Designing an antibody Fv against a TonB C-terminal domain-containing protein

An arginine just past the end of a helix is the centerpiece of this site, touched by both chains of the starting antibody. It belongs to the target, a TonB C-terminal domain-containing protein from Acidobacteriota.

Target sequence: MKVDTEPPAPKPLLKPVSGGVLNGMAVSLPAPTYPETARRMRVSGIVEVDVIVDENGKVISAQALSGPSALRDVAVQAALRARFTPTKLSGQPVKISGRINYNFTLPR

Starting design: VH: QVQLQETGGGLVQPGASMKLSCKASGFALADTLTYWVRQRPGQGLEWVAWINKEIGQKDYNDKVKGRATITRDTSSNTAYLQMSSLTSEDTAVYYCARDEYHMAYWGQGTTVTVSS VL: DIVLTQTPLTLPVSPGQRATISCRASQSLEEGGKNYLQWYQQKPGQPPKLLVYWASKLASGVPARFSGSGSGTDFTLTIHPVEPEDFATYFCQQDYSATDTFGGGTKLEIK

A model of the two together, with the target as the first chain:
């Protein structure tokens, strides 16, 4: 009778895998609320939010990298509510690092 | 006490340039959204440009885009509107206005007359 | 550009009566439960004075005889009762879009 000598599955990576721009890979990408004061003051533009997505597809870390200061907090809050399909590497679920771009445009 | 005062109007020839000033007191222009709005003789109001407080974003009415520049100088608390290639269609009273609950504070206006 | 159409162009009224001024927008001015429409009063030789913001909220120091109503594309300024100092031109204005526009004005005249 042979003893099974297959090694245990590799442990999950300590560092997230780089995923780049994640906008198109979201299962759910809630829009941020346009802050009333920012809209009134005509503040617009793109907020880039750096995120870490866990093995279950949840955003567990969000930090604004760029964009108008008046828009950053709502973009970060929206990013924390985003959801992604879990990513696997060699059959193992992994964390993903990436960016979510939020384009705040004033109505025409 | 919040106050805005426009200067720099007068008679100019077609094709000339102008530079209007809006001196603010009682508040800092860098903290507000500032408008230039004009009123042609016997007509209604037309926005010309705005400059916001954050990163100095600005926009212009299509009728003046390419020949108008809105700026501000925080050290003198003054906003400016510079326009070139003036025509008779630019003849108007020019107001600067500040956003607080929309355009609540207006200057008295400065008159620009473009005629040959 | 959002077009604001005011009616009537001229409104003759007597002091003590009700004046009703209409502003129609070429698209909805409503977002998030707010209507981005203002009313201004302008007397000859003076800058405009804000009367109403967000369609229905009175600006500070504006008498209660002024009121604004409406939503979406149709808005109304009502003055009741009209006082002698109310004879002036009235403008609606939208800041829904980044390209602000004004109505053509309604001149309130003594009848």
């Amino acid at each position: 009778m042979k003893v099974d000598t297959e090694p245990p599955a590799p442990k999950p990576l300590l560092k997230p895998v780089s995923g780049g721009v994640l906008n198109g890979m979201a299962v759910s990408l809630p829009a941020p609320t346009y802050p009333e004061t920012a809209r009134r003051m005509r503040v617009s533009g793109i907020v880039e939010v750096d995120v870490i997505v866990d093995e279950n597809g949840k955003v567990i870390s969000a930090q604004a990298l760029s964009g108008p200061s008046a828009l950053r907090d709502v973009a970060v809050q929206a990013a924390l509510r985003a959801r992604f399909t879990p990513t696997k590497l060699s059959g193992q679920p992994v964390k993903i690092s990436g960016r979510i771009n939020y384009n705040f445009t004033l109505p025409r | 006490q919040v106050q805005l005062q426009e200067t720099g109007g007068g008679l100019v020839q077609p094709g000339a340039s102008m530079k209007l000033s809006c001196k603010a007191s009682g508040f800092a222009l860098a903290d507000t959204l500032t408008y230039w709005v004009r009123q042609r003789p016997g007509q209604g109001l037309e926005w010309v440009a705005w400059i916001n407080k954050e990163i100095g974003q600005k926009d212009y009415n299509d009728k003046v885009k390419g020949r108008a520049t809105i700026t501000r100088d925080t050290s003198s608390n003054t906003a400016y509107l510079q326009m070139s290639s003036l025509t008779s269609e630019d003849t108007a009273v020019y107001y600067c206005a500040r956003d607080e609950y929309h355009m609540a504070y207006w200057g008295q206006g400065t008159t620009v007359t473009v005629s040959s | 550009d959002i077009v604001l159409t005011q009616t009537p162009l001229t409104l003759p009224v007597s002091p003590g009566q009700r004046a009703t001024i209409s502003c129609r927008a070429s698209q909805s001015l409503e977002e998030g439960g707010k209507n981005y429409l203002q009313w201004y009063q302008q007397k000859p030789g003076q800058p405009p004075k804000l009367l109403v913001y967000w369609a229905s909220k009175l600006a500070s120091g504006v008498p209660a005889r002024f009121s604004g109503s409406g939503s979406g594309t149709d808005f109304t300024l009502t003055i009741h009762p009209v006082e002698p100092e109310d004879f002036a031109t009235y403008f609606c204005q939208q800041d829904y879009s980044a390209t602000d526009t004004f109505g053509g004005g309604t001149k309130l005249e003594i009848k």

Nothing here is measured in a laboratory: structures and outcomes alike are computed predictions. Each round alters the working design, the best so far. Numbering is sequential along each chain. Binder residues are labelled heavy-chain or light-chain, and all others are the target's.

Round 1. Problem: Heavy-chain D31L and L33Q in CDR-H1 accompany light-chain Y36D in CDR-L1. The original aspartate grazes target M41, the leucine rests against M41 and R42, and the tyrosine hydrogen-bonds to and packs against E36 and R39. How does the variant rank? Solution: It ranks lower and is dropped. The new aspartate forms salt bridges with R39 and R40, but the glutamine keeps only R42 and the new leucine has no steady partner. Lost packing around M41 may outweigh the added charge pairing.

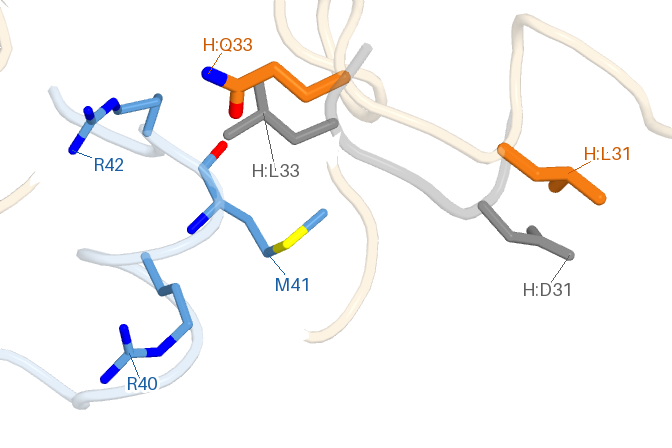
Heavy-chain L33Q and D31L, with old side chains gray, new ones orange, and target R40, M41 and R42 blue. Each close-up shows one of several predicted models, with close polar atoms joined by dashes; the text goes by what most predictions agree on, which may be fewer bonds.

Round 2. Problem: Heavy-chain Y35R replaces a CDR-H1 tyrosine that brushes target R42, and heavy-chain W50L replaces a CDR-H2 tryptophan lying against it. What follows? Solution: The variant ranks far lower and is discarded. It cannot be placed reliably on the target, so its contacts are unknown. Removing aromatic surface while adding positive charge beside an arginine is a plausible cause.

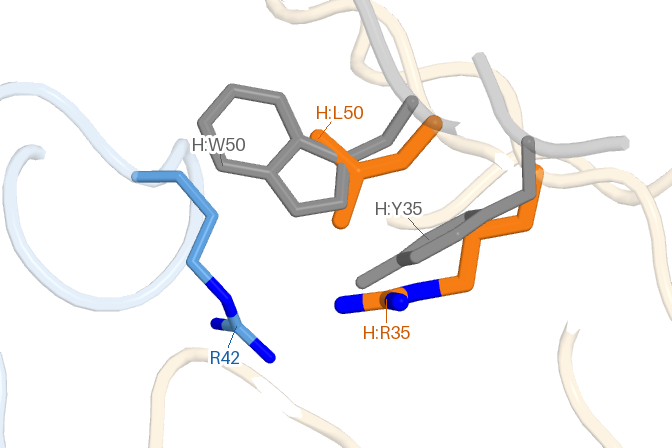
Heavy-chain Y35R and W50L with target R42.

Round 3. Problem: Light-chain G32N changes a CDR-L1 glycine with no steady contact. Light-chain A98I changes a CDR-L3 alanine that touches target L106 and shares a backbone hydrogen bond with P107. What is the effect? Solution: The pair is predicted to stabilize the complex, and both enter the working design. The isoleucine keeps those contacts, packs against R42 and R108, and takes over backbone bonding to R42 from light-chain D95 and S97. Fuller nonpolar packing probably helps, though neither substitution is tested alone.

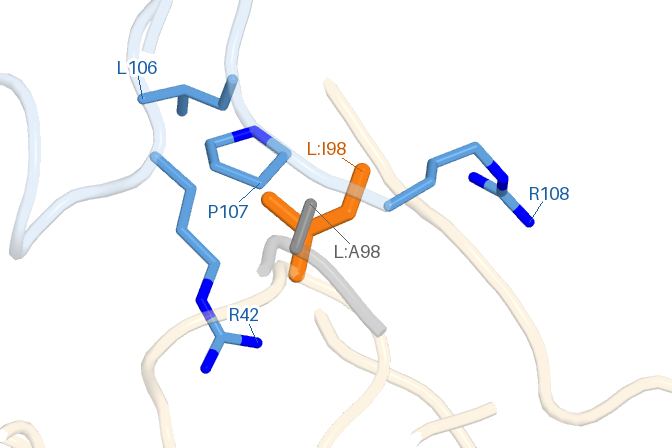
Light-chain A98I with target R42, L106, P107 and R108.

Round 4. Problem: Heavy-chain Y101F alters a CDR-H3 ring resting on target R40, and light-chain S97P a CDR-L3 serine touching R108. Where does this rank? Solution: Far lower, so neither is kept. The phenylalanine only skims R40, which gains a salt bridge to light-chain D95. The proline backbone bonds to R39, but that arginine loses its bonds to light-chain E31 and Y96. Proline's rigidity may reshape the loop unfavorably.

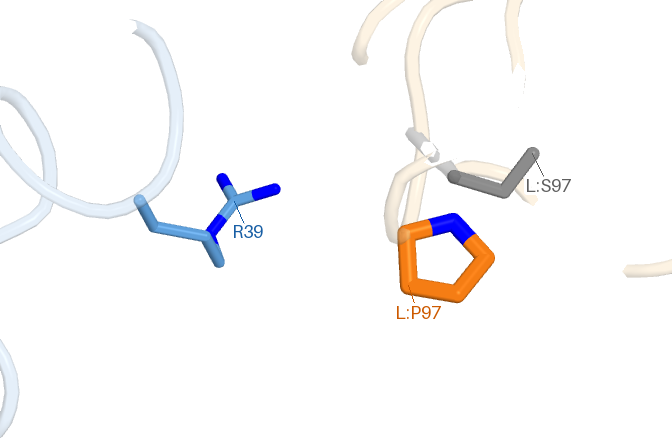
Light-chain S97P with target R39, the old binder laid onto the new pose.

Round 5. Problem: Heavy-chain D31E lengthens a CDR-H1 residue now lacking steady contact, while light-chain T99L replaces a CDR-L3 threonine that grazes target R108. How does the design fare? Solution: It ranks higher, and both substitutions carry forward. The leucine packs against R108, light-chain S97 now hydrogen-bonds to that residue's backbone, and the glutamate has no steady partner. Leucine may suit the arginine's hydrocarbon stem, although the credit cannot be divided.

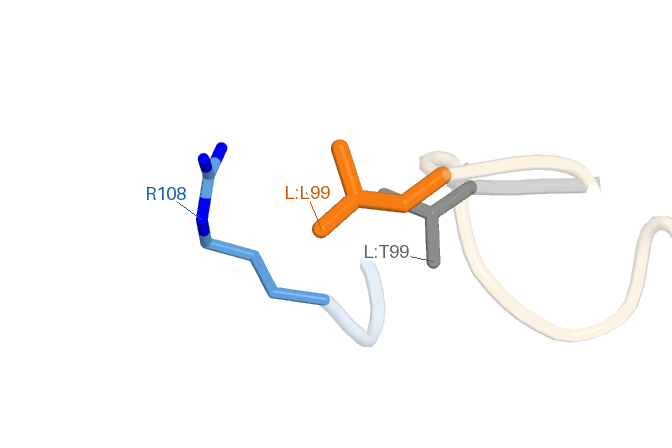
Light-chain T99L with target R108.

Round 6. Problem: Heavy-chain A28P falls in CDR-H1, outside the steady contacts. Light-chain E31Y replaces a CDR-L1 glutamate salt-bridged to target R39. What is predicted? Solution: The pair is predicted to destabilize the complex and is set aside. The tyrosine lies against target Y34 and R39, while the proline gains no contact. Ring packing seems a poor exchange for charge pairing here.

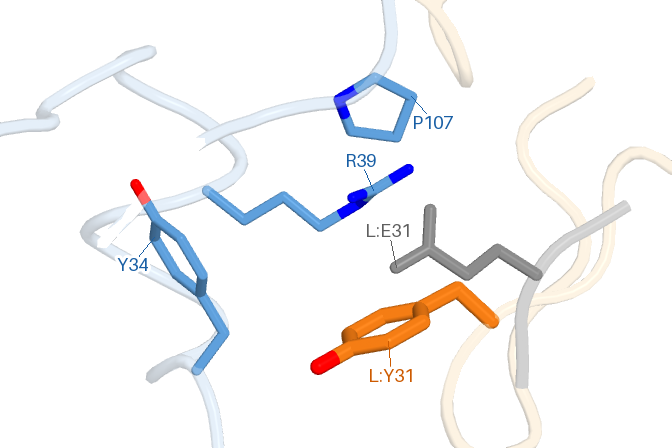
Light-chain E31Y with target Y34, R39 and P107.

Round 7. Problem: Heavy-chain L33R replaces the leucine on target M41 and R42. Light-chain S97T and L99A replace the serine bonded to the R108 backbone and the leucine against R108. What happens? Solution: The variant ranks far lower and is dropped. No dependable bound arrangement emerges. Repulsion near R42 and lost packing at R108 could both contribute.

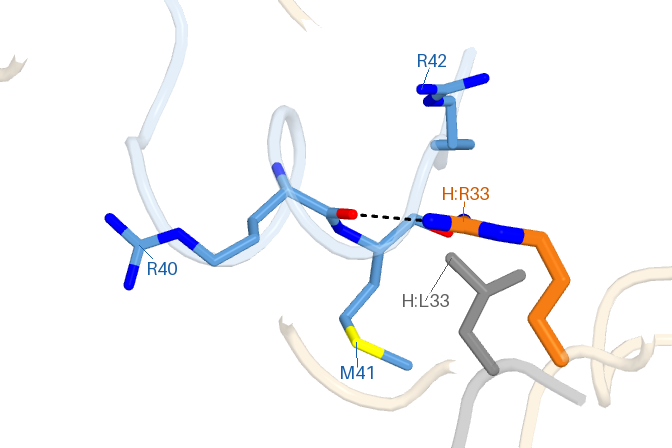
Heavy-chain L33R with target R40, M41 and R42.

Round 8. Problem: Heavy-chain I55L (CDR-H2) and A104G (CDR-H3) alter residues without steady contacts. Light-chain I98Y replaces the isoleucine nestled among target R42, L106, P107 and R108. How does this compare? Solution: It ranks lower, leaving the working design unchanged. The tyrosine hydrogen-bonds to R108 but lets go of R42, and heavy-chain D59 loses its salt bridge to R108. The leucine just reaches P68, and the glycine stays uninvolved. Despite contacts gained elsewhere, the ring may fit less well than isoleucine.

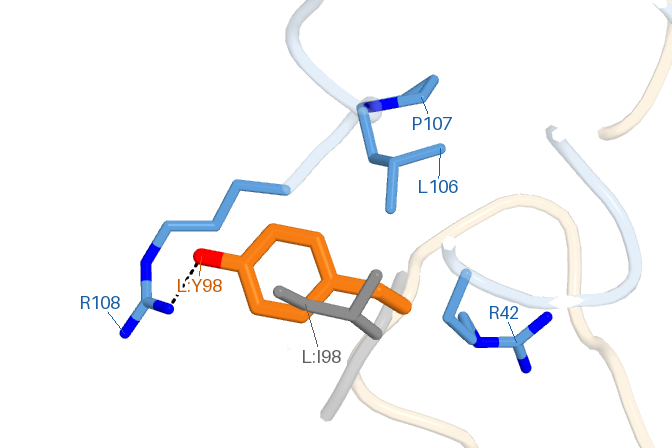
Light-chain I98Y with target R42, L106, P107 and R108.

Round 9. Problem: Heavy-chain D59E lengthens the CDR-H2 acid paired with target R108. Light-chain K34N replaces a CDR-L1 lysine salt-bridged to E36, and light-chain Y96D a CDR-L3 tyrosine that covers P107 and bonds through its backbone to R39. What results? Solution: The set is predicted to destabilize the complex greatly and is rejected. The glutamate keeps its salt bridge, the asparagine hydrogen-bonds to E36, and the new aspartate pairs with R39 but leaves P107. Lost ring packing and weaker attraction to E36 may be responsible.

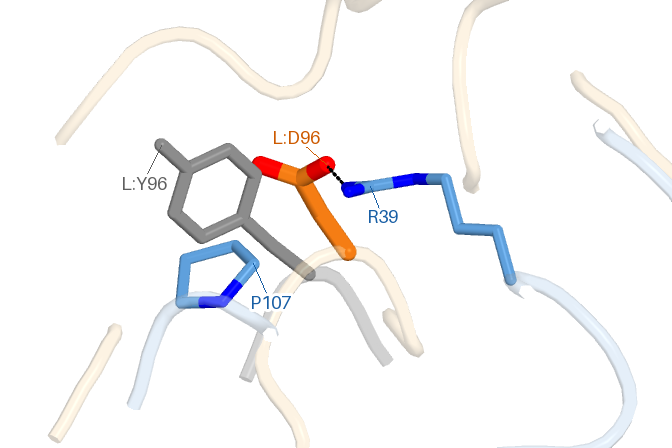
Light-chain Y96D with target R39 and P107.

Round 10. Problem: Heavy-chain Y35F removes the hydroxyl from a ring now against target R42, and light-chain D95N neutralizes a CDR-L3 aspartate at the fringe of R39 and R42. Does the ranking move? Solution: It stays about level, and neither is adopted. The contacts persist, suggesting that this hydroxyl and this charge contribute little.

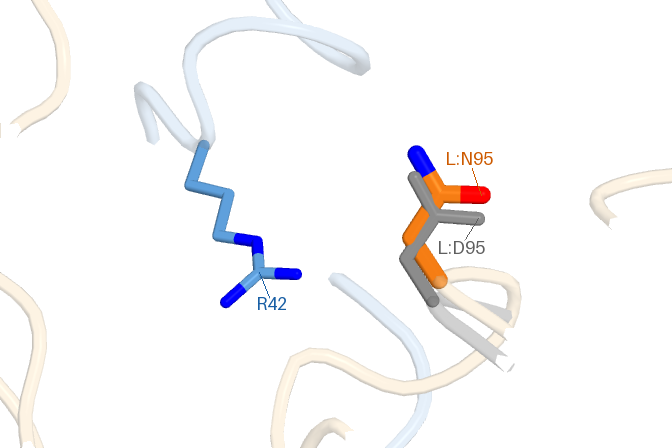
Light-chain D95N with target R42.

Round 11. Problem: Heavy-chain L33P replaces the leucine on target M41 and R42, while light-chain Y96W enlarges the residue contacting R39 and P107. What is the outcome? Solution: The pair ranks lower and is left behind. Both new residues keep the old partners, so the contacts do not explain the drop.

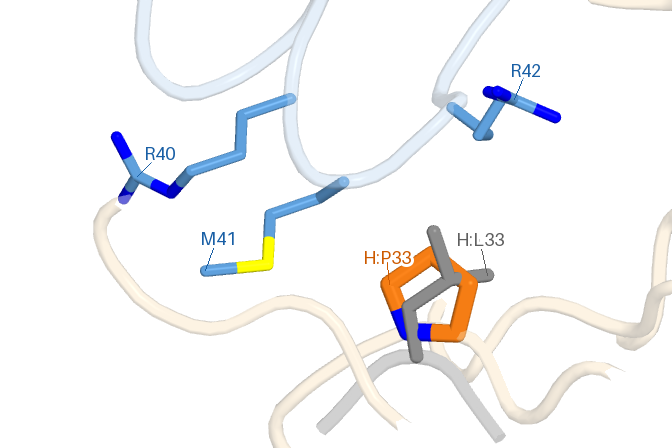
Heavy-chain L33P with target R40, M41 and R42.

Round 12. Problem: Heavy-chain L33I shifts the branch point of the side chain on target M41 and R42, and heavy-chain W50Y shrinks the ring against R42. How do they fare? Solution: Together they rank far lower and are not retained. Both keep their partners, but light-chain K34 stops packing against E36 and light-chain S97 loses its bond to R108. Altered shape around R42 may shift the wider interface.

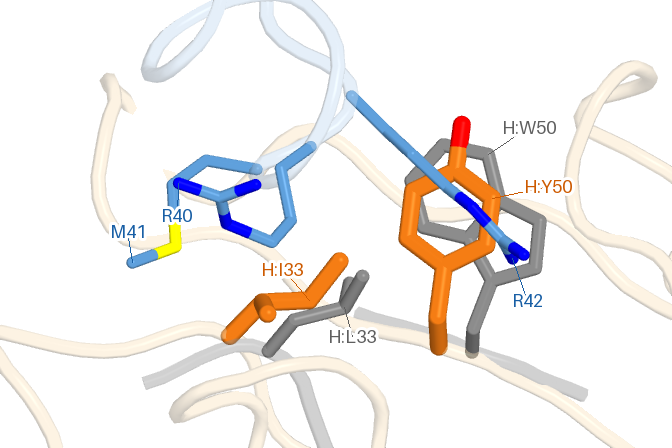
Heavy-chain L33I and W50Y with target R40, M41 and R42.

Round 13. Problem: Light-chain Y96F trims the tyrosine contacting target R39 and P107, and light-chain S97Y replaces the serine bonded to the R108 backbone. What is the effect? Solution: They are predicted to destabilize the complex sharply, and the working design stands. The phenylalanine keeps both partners, while the new tyrosine leans on P107 and R108 without the hydrogen bond. Added bulk apparently cannot replace that polar contact.

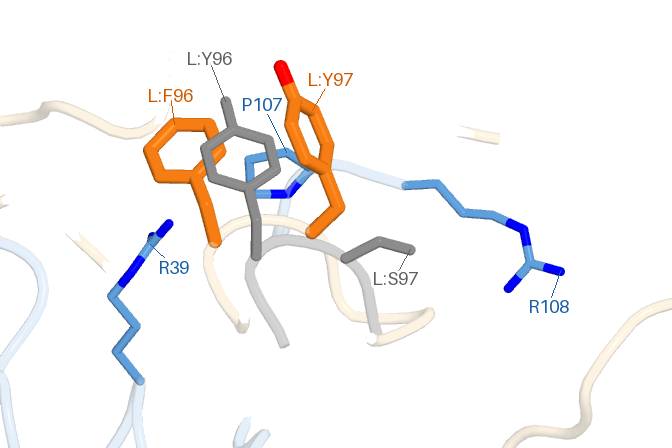
Light-chain S97Y and Y96F with target R39, P107 and R108.

Round 14. Problem: In CDR-H2, heavy-chain N52L replaces an asparagine bonded to the backbone of target R42, and heavy-chain D59E extends the acid paired with R108. Where does this land? Solution: It ranks far lower and is discarded. The leucine touches M41 and the salt bridge survives, but light-chain I98 no longer packs against R42. Leucine's side chain cannot hydrogen-bond, a likely cost, though the longer acid may also matter.

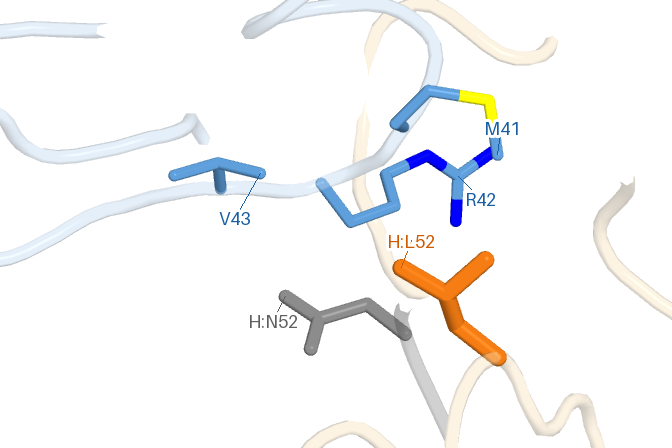
Heavy-chain N52L with target M41, R42 and V43.

Round 15. Problem: Heavy-chain K53L changes a CDR-H2 lysine with no steady partner. Light-chain Y36H replaces the tyrosine bonded to target E36 and resting on R39. What follows? Solution: The ranking is essentially unchanged, and neither is kept. The histidine only brushes R39, and the leucine finds no partner. Heavy-chain N52 loses its bond to R42, while heavy-chain I55 gains packing on V43, which may offset the losses.

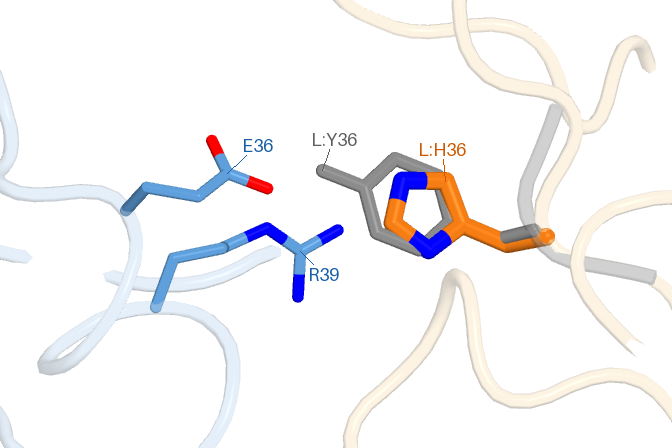
Light-chain Y36H with target E36 and R39.

Round 16. Problem: Heavy-chain L29I and A30T in CDR-H1 accompany heavy-chain H102G in CDR-H3. None of the original residues steadily touches the target. What is predicted? Solution: The set is predicted to stabilize the complex and joins the working design. The new residues make no steady contact either, and E36 loses packing from light-chain K34 and its hydrogen bond to light-chain Y36. The contacts do not explain the gain, though altered loop shape is a possibility.

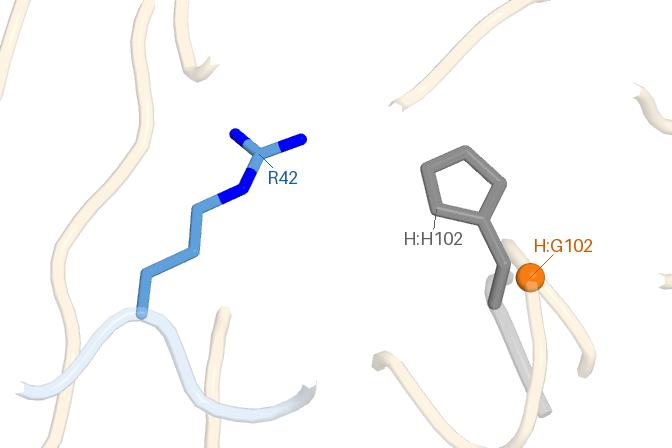
Heavy-chain H102G with target R42.

Round 17. Problem: In CDR-H2, heavy-chain Q57L replaces a glutamine bonded to the backbone of target S44, and heavy-chain D59W the aspartate paired with R108. How does the variant rank? Solution: Far lower, and it is dropped. Its position on the target is too uncertain to assign contacts. The nonpolar replacements probably forfeit both the hydrogen bond and the salt bridge.

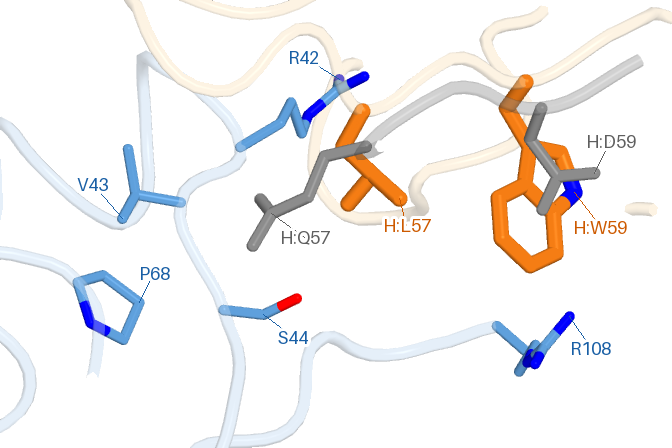
Heavy-chain Q57L and D59W with target R42, V43, S44, P68 and R108.

The best design comes from round 16. It carries heavy-chain L29I, A30T, D31E and H102G with light-chain G32N, A98I and T99L. It ranks far higher than the start, and its interface is confidently predicted.

Final design: VH: QVQLQETGGGLVQPGASMKLSCKASGFAITETLTYWVRQRPGQGLEWVAWINKEIGQKDYNDKVKGRATITRDTSSNTAYLQMSSLTSEDTAVYYCARDEYGMAYWGQGTTVTVSS VL: DIVLTQTPLTLPVSPGQRATISCRASQSLEENGKNYLQWYQQKPGQPPKLLVYWASKLASGVPARFSGSGSGTDFTLTIHPVEPEDFATYFCQQDYSILDTFGGGTKLEIK

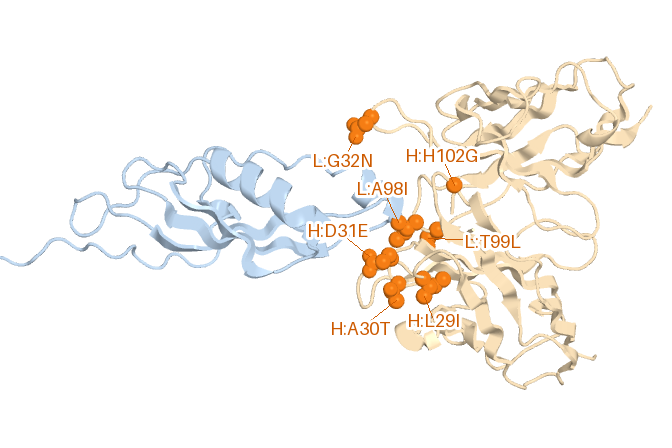
The final complex, with the target pale blue, the binder pale orange, and side chains differing from the start as orange spheres.

The predictions favor a close-fitting surround for target R42: leucine at heavy-chain 33, tryptophan at heavy-chain 50, isoleucine at light-chain 98 and an acid at light-chain 100. The amides of heavy-chain N52 and Q57 bond to the nearby target backbone. Along target L106 to R108, the favored arrangement adds tyrosine at light-chain 96, a small polar serine at light-chain 97, leucine at light-chain 99 and aspartate at heavy-chain 59. The helix is met by opposite charges, with light-chain E31 on R39, light-chain K34 on E36 and heavy-chain D99 on R40.

Because substitutions come in groups, these preferences are inferences. The predictions argue against positive charge beside R42, proline or extra bulk at light-chain 97, and nonpolar replacements for the polar contacts of CDR-H2. They also urge caution with conservative changes at heavy-chain 33 and 50, where keeping the same partners does not guarantee the same predicted stability.